User: I have a nanobody designed against an Smr domain-containing protein from a Chitinophagaceae bacterium. How does it sit on the target?

Target: MMLYKAEEARDKMEAPLHVVDLHIEKLCYNYRGLSNAEIILLQLDTFEKYFHLAWVHHLGTLTVIHGVGKGTLKSEIHRWLKDRPEVRSFENRYHPLYGNGATVIQFAL

Starting nanobody: DVQLVESGGGLVQPGGSLRLSCAASESLRFFLLMAWYRQGPGEQRELVAVIINPPNSFYADSVKGRFTISRDNAKNMVYLLMSNLRPEDTAVYYCNRQSGGPWGQGTQVTVSS

Predicted structure:
């Protein structure tokens, strides 16, 4: 009987992050070929994934770098956060590294 | 789990119109986005349109100006209004809240004379 190796299973797991940078160049190497629809989809999919990972791993906080550009990404993330029972509070703060392009989320419990 | 059911496909002539519907089992307000994808014969599934909050919608270049995505949160419905259809729009169309699945059965759109 061959023992199933944990290393092979781990290739499919995602580790949580305390800080997720949603700038498209951090998410996709060949981003210049992406349409605006593909970019926003990838950004929001990534945000939701790491939100869930941070919650289930009990990280307490998550910092999301969404930039200051057109404001669509920030606005939609903030709208969504308002409806989440997992969220105690959130705020857009100046950060020494990320400027005003970041939102800090405090999780409930 | 969220269940999504596509409908409204059919056979249509070039230049025609169809409206696709996507019924969700949960309130759409809890989703960051909804999207339509399509997969033609022998092709990979491709993104067609994304809607977050109205008016924030985004389209693939191939459908821009011809297709309109919309959502009705009260009815838990997402729509894709397709106008000026072309044979290359022939595909199975899927709605989803994210890019990775799970996928429903989809709805077939066939554009042919």
């Amino acid at each position: 009987m061959m023992l199933y190796k944990a290393e092979e299973a781990r290739d499919k797991m995602e580790a949580p992050l305390h800080v997720v940078d949603l700038h498209i160049e951090k998410l996709c190497y060949n981003y210049r070929g992406l349409s605006n629809a593909e970019i926003i989809l990838l950004q929001l999919d990534t945000f939701e994934k790491y939100f869930h990972l941070a919650w289930v791993h009990h990280l307490g906080t998550l910092t999301v770098i969404h930039g200051v550009g057109k404001g669509t990404l920030k606005s939609e993330i903030h709208r969504w956060l308002k409806d989440r029972p997992e969220v105690r509070s959130f705020e857009n703060r100046y950060h020494p590294l990320y400027g005003n392009g970041a939102t800090v989320i405090q999780f409930a419990l | 789990d969220v269940q999504l059911v596509e409908s409204g496909g059919g056979l249509v002539q070039p230049g025609g119109s169809l409206r696709l519907s996507c019924a969700a089992s949960e309130s759409l307000r809890f989703f960051l986005l909804m999207a339509w994808y399509r997969q033609g014969p022998g092709e990979q599934r491709e993104l067609v349109a994304v809607i977050i909050n109205p008016p924030n919608s985004f389209y693939a270049d191939s459908v821009k100006g011809r297709f309109t995505i919309s959502r009705d949160n009260a009815k838990n419905m997402v729509y894709l209004l397709m106008s000026n259809l072309r044979p290359e729009d022939t595909a199975v169309y899927y709605c989803n809240r994210q890019s990775g699945g799970p996928w429903g059965q989809g709805t077939q759109v066939t554009v042919s004379s």

Expert: It lies against a mostly helical surface. All the structures and binding effects here are computed, and none has been tested experimentally. Numbering runs sequentially along each chain, with no antibody scheme.

In CDR1, Leu32 nestles against the target's Leu44, Phe47, Glu48 and Trp80, Leu33 meets its Leu41 and Leu44, and the Phe30 backbone hydrogen-bonds to its Trp80. Framework residues Tyr37 and Leu47 also cover target Leu41. In CDR2, Phe58 rests on the target's Asn36, Ala37 and Ile40, while Ile52 and Asn53 reach its Glu76 and Arg79, respectively. In CDR3, Arg97 forms a salt bridge with target Glu48, and Ser99 hydrogen-bonds to target Asp45.

User: What does S99G do in CDR3?

Expert: It is predicted to be deleterious. Glycine keeps the backbone hydrogen bond to target Asp45, but gives up serine's side-chain bond to that residue and its contact with Leu41. The starting design remains the running best.

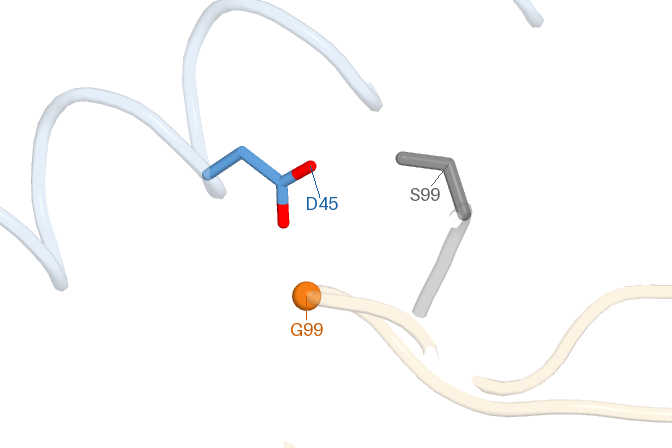
S99G near target Asp45, with the old binder laid onto the new pose, the old side chain gray, the new one orange and target residues blue. Dashes in these pictures mark polar contacts in a single prediction; the text goes by what most predictions agree on, which may be fewer bonds.

User: And S99M?

Expert: Predicted affinity is about the same, so Ser99 stays. Methionine loses the hydrogen bonds to target Asp45 but lies against Leu42 as well as Leu41. The extra nonpolar contact may offset the polar loss.

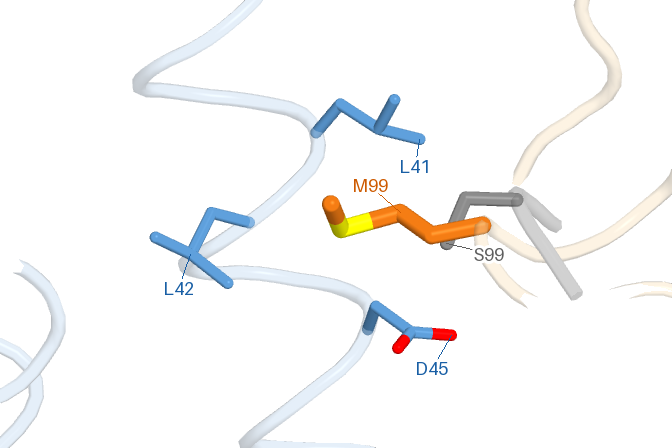
S99M with target Leu41, Leu42 and Asp45.

User: What about L33D in CDR1?

Expert: This mutant is predicted to bind far more weakly and is dropped. Aspartate abandons the target's Leu41 and Leu44 and puts a negative charge near its Asp45 and Glu48. The binder's Ser99 also loses its backbone bond to Asp45. Lost hydrophobic contact and charge repulsion probably both contribute.

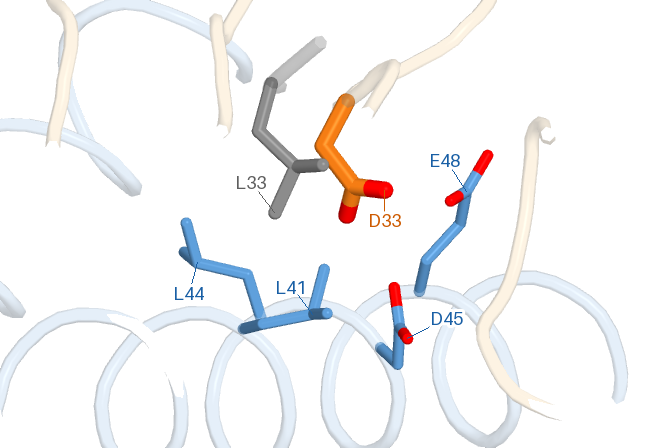
L33D with target Leu41, Leu44, Asp45 and Glu48.

User: How does R29Y fare in the same loop?

Expert: It is predicted to be neutral, and Arg29 stays. Either side chain only grazes target Asp83, so there seems little to gain or lose in this pose, despite small contact changes elsewhere.

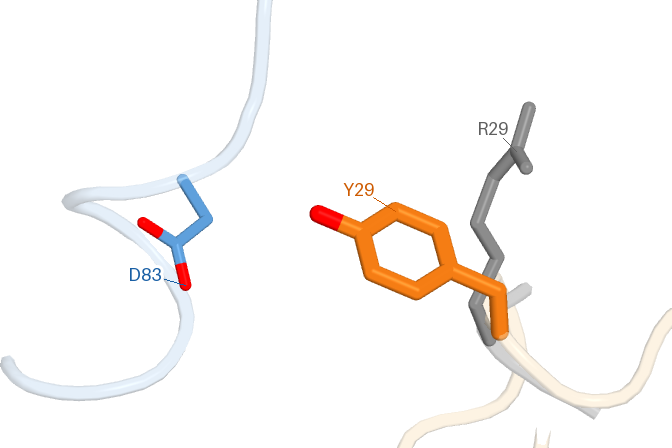
R29Y near target Asp83, with the old binder laid onto the new pose.

User: What happens with S99T?

Expert: Predicted affinity increases, making this the running best. Threonine keeps serine's hydrogen bonds to target Asp45 and its contact with Leu41, and adds packing against Leu42 and Asp45. Its hydroxyl and methyl plausibly combine what serine and methionine offer separately. The binder also repositions: its Leu32 backbone bonds to target Glu48, Leu33 reaches Asp45 and Val50 meets Leu41, while Asn53 leaves Arg79.

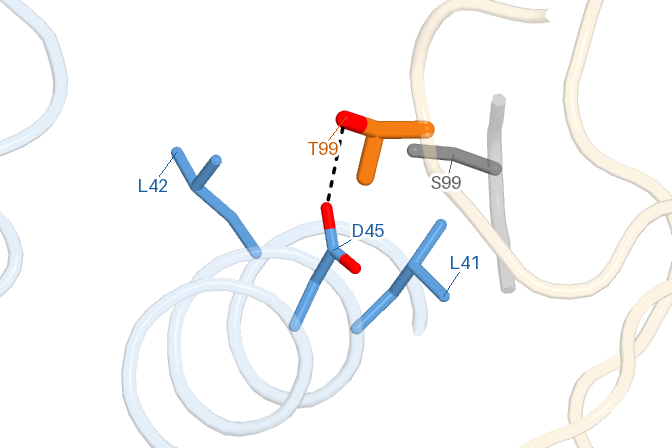
S99T with target Leu41, Leu42 and Asp45.

User: With Thr99 in place, what does L32F do in CDR1?

Expert: The change is predicted to be deleterious, so Leu32 stays. Phenylalanine touches the same target residues, Leu44, Phe47, Glu48 and Trp80, but the backbone bond to Glu48 disappears. The binder's Thr99 also loses Leu42 and its backbone bond to Asp45. The bulkier ring may keep the loops from seating as closely.

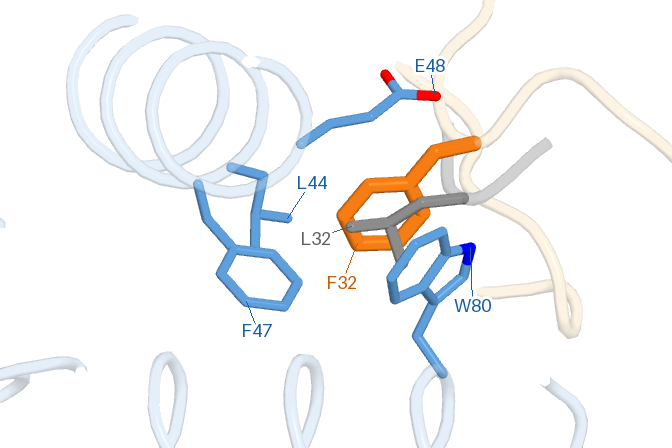
L32F with target Leu44, Phe47, Glu48 and Trp80.

User: And F30Q, nearby?

Expert: Predicted affinity decreases, and the mutant is set aside. In this pose, both phenylalanine and glutamine only brush the target's Glu48, Trp80 and Arg84. The losses lie elsewhere: the binder's Leu32 no longer bonds to Glu48, Leu33 leaves Asp45, and Pro54 loses a backbone bond to Arg79.

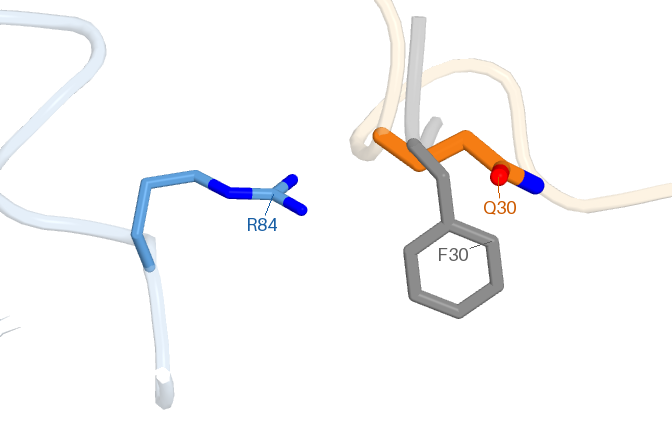
F30Q near target Arg84.

User: What about F30S?

Expert: It too is predicted to bind more weakly than the running best. Serine makes the same glancing contacts, and the binder again loses the links from Leu32 to Glu48 and Leu33 to Asp45, along with that from Val50 to Leu41. Direct contacts explain neither result, though Phe30 may support CDR1 in this particular pose. It stays.

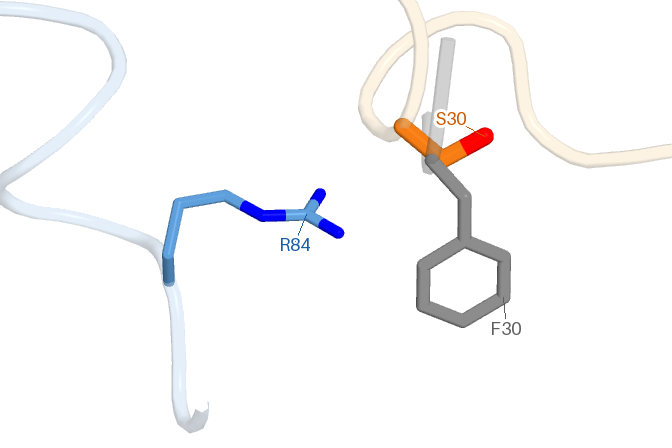
F30S near target Arg84.

User: How does N56R do in CDR2?

Expert: Its predicted effect is neutral, so it is not carried forward. Asparagine's hydrogen bond to target Glu76 becomes a salt bridge with added packing, but arginine also approaches the target's positive Arg79. Attraction and repulsion may roughly cancel.

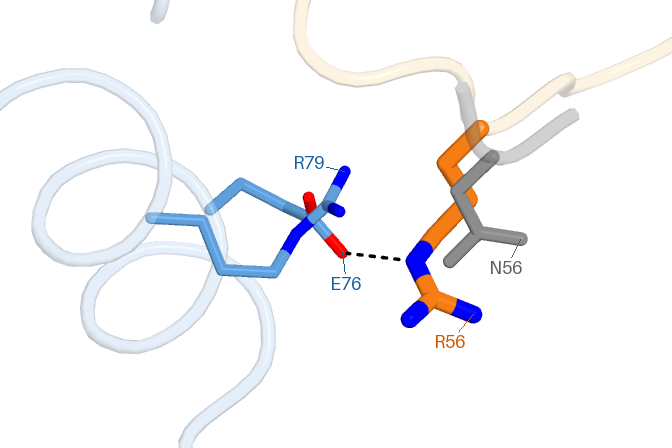
N56R with target Glu76 and Arg79.

User: What does L32N do in CDR1?

Expert: Predicted affinity decreases sharply, and Leu32 stays. The mutant cannot be placed reliably on the target, so its contacts are unknown. Asparagine is close to leucine in size but polar, and probably suits the largely hydrophobic patch of target Leu44, Phe47 and Trp80 poorly.

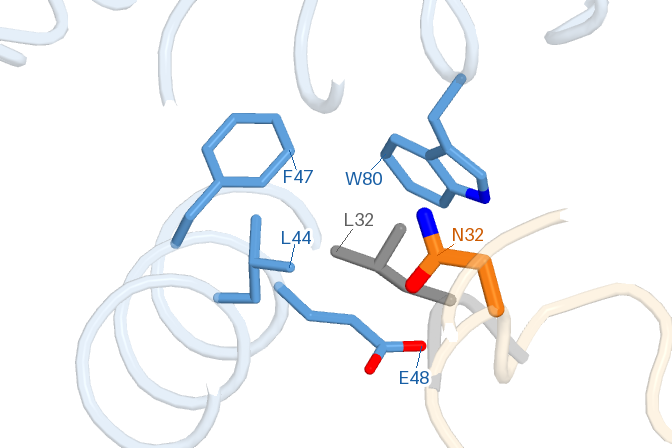
L32N laid onto the earlier design's pose, with target Leu44, Phe47, Glu48 and Trp80.

User: And P54S in CDR2?

Expert: This change is predicted to be beneficial and joins S99T in the running best. Proline rests against target Arg79 and bonds to it through the backbone, whereas serine merely skims Glu76, so the position's own contacts do not explain the gain.

The binder settles differently, though. Its Arg29 backbone now bonds to target Arg79, and Phe30 bonds to Trp80 through its backbone and touches Asp83. The contacts that Leu32, Leu33 and Val50 gained with S99T are lost. Removing proline's rigid ring may permit a better overall fit.

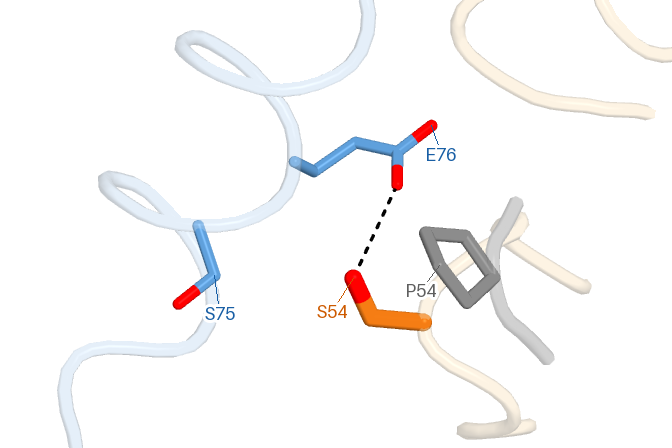
P54S with target Ser75 and Glu76, with the old binder laid onto the new pose.

User: What happens with R97Q in CDR3?

Expert: Predicted affinity hardly moves, and Arg97 stays. The salt bridge to target Glu48 vanishes, and glutamine finds no lasting partner. That bridge apparently contributes little, as often happens when water competes for the charges.

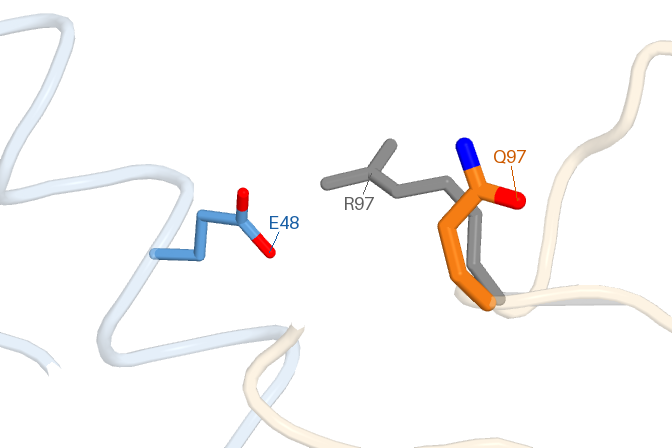
R97Q near target Glu48.

User: What about F58L in CDR2?

Expert: It is predicted to be strongly deleterious, so Phe58 stays. Leucine still meets the target's Ala37 and Ile40 but no longer reaches Asn36. Although the binder's Thr99 gains some packing, its Val50 leaves Ile40, and Arg29 and Phe31 lose their backbone bonds to Arg79. The broad ring may anchor a pose on which CDR1 also depends.

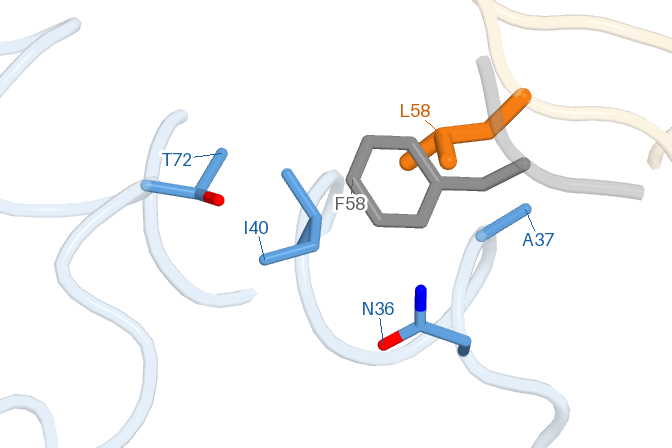
F58L with target Asn36, Ala37, Ile40 and Thr72.

User: How does L33Y fare in CDR1?

Expert: The mutant is predicted to bind more tightly and becomes the running best. Tyrosine keeps leucine's contacts with the target's Leu41 and Leu44, and adds packing and a hydrogen bond to Asp45. The binder's Val50 also regains Leu41. A ring tipped with a hydroxyl seems well matched to a hydrophobic patch bordered by acid, where aspartate suits neither part.

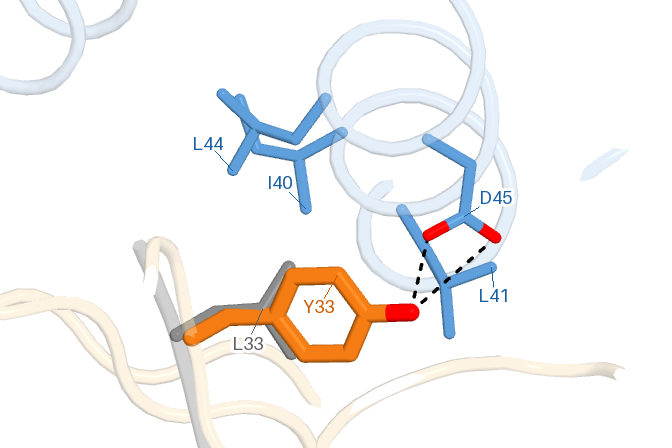
L33Y with target Ile40, Leu41, Leu44 and Asp45.

User: And Q98S in CDR3?

Expert: It is predicted to be neutral and is not kept. Glutamine only brushes target Asp45, and serine makes no persistent contact, so little seems at stake. The neighboring Thr99 picks up target Leu41 without an evident benefit.

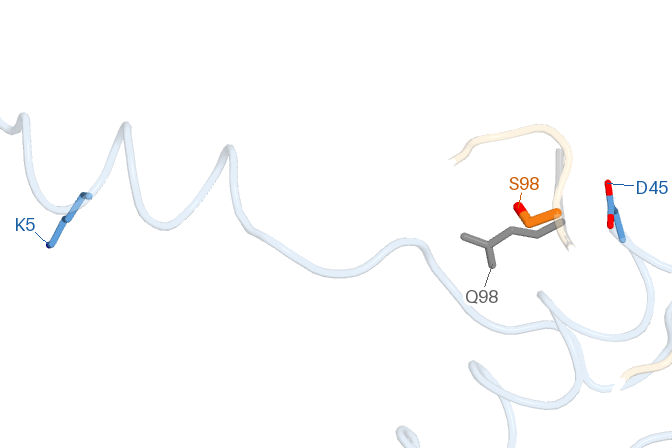
Q98S with target Lys5 and Asp45.

User: What does N56R do on the current running best?

Expert: Predicted affinity is again essentially unchanged, so Asn56 stays. This CDR2 residue now hydrogen-bonds to target Thr72, and arginine simply does the same.

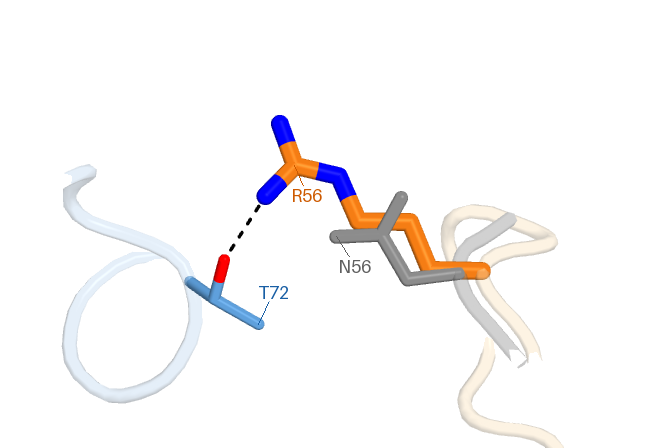
N56R with target Thr72.

User: And F30S on this background?

Expert: Here it is predicted to be neutral, and Phe30 stays. Serine loses the contact with target Asp83 but keeps the bond to Trp80, which needs only the backbone. The binder's Arg29 also comes near target Arg79, a like charge. Since the same change is predicted to be deleterious with S99T alone, the ring's value seems to depend on the pose.

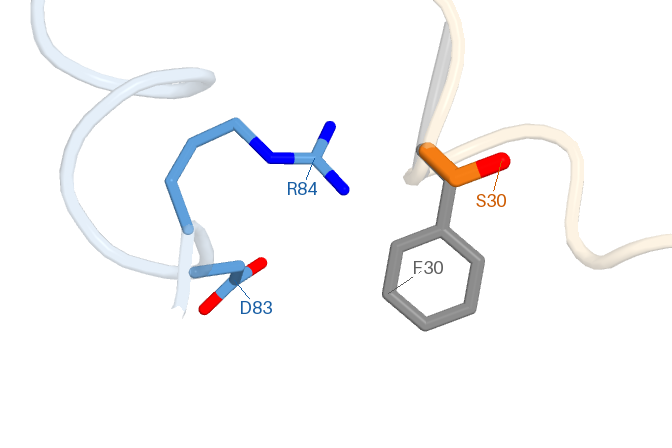
F30S with target Asp83 and Arg84.

User: Which design is best overall?

Expert: It is L33Y+P54S+S99T, which has a confidently modeled interface and is predicted to bind far more tightly than the starting design.

Its sequence is: DVQLVESGGGLVQPGGSLRLSCAASESLRFFLYMAWYRQGPGEQRELVAVIINSPNSFYADSVKGRFTISRDNAKNMVYLLMSNLRPEDTAVYYCNRQTGGPWGQGTQVTVSS

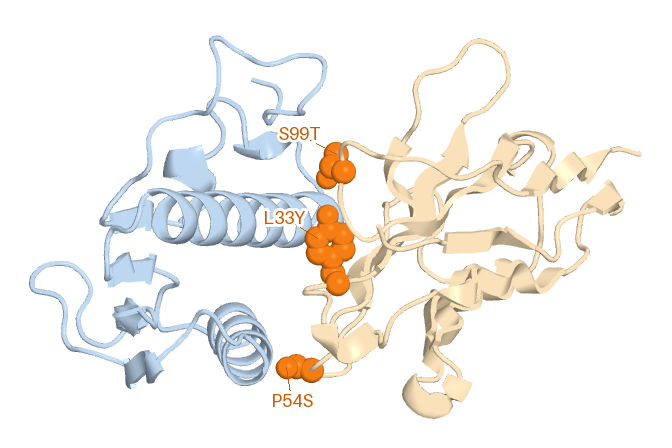
The final complex, with the target pale blue, the binder pale orange and side chains that differ from the start as orange spheres.

User: So what does this target want from a binder?

Expert: The predictions favor hydrophobic cover for its helical face around Ala37, Ile40, Leu41, Leu44, Phe47 and Trp80. On the binder, that means leucine at 32 and an aromatic ring at 58, with Tyr37, Leu47 and Val50 also contacting the patch. Where that patch meets target Asp45, they favor side chains with both a nonpolar part and a hydroxyl: tyrosine at 33 and threonine at 99. They also prefer serine to proline at 54, in a pose where the CDR1 backbone bonds to the target's Arg79 and Trp80.

Binder positions 29, 56, 97 and 98 tolerate the changes tried, while tolerance at 30 depends on the background, and making or breaking a salt bridge at 56 or 97 matters little. The predictions argue against a negative charge at 33, a polar or bulkier residue at 32, shrinking the ring at 58 to leucine, and removing the side chain at 99.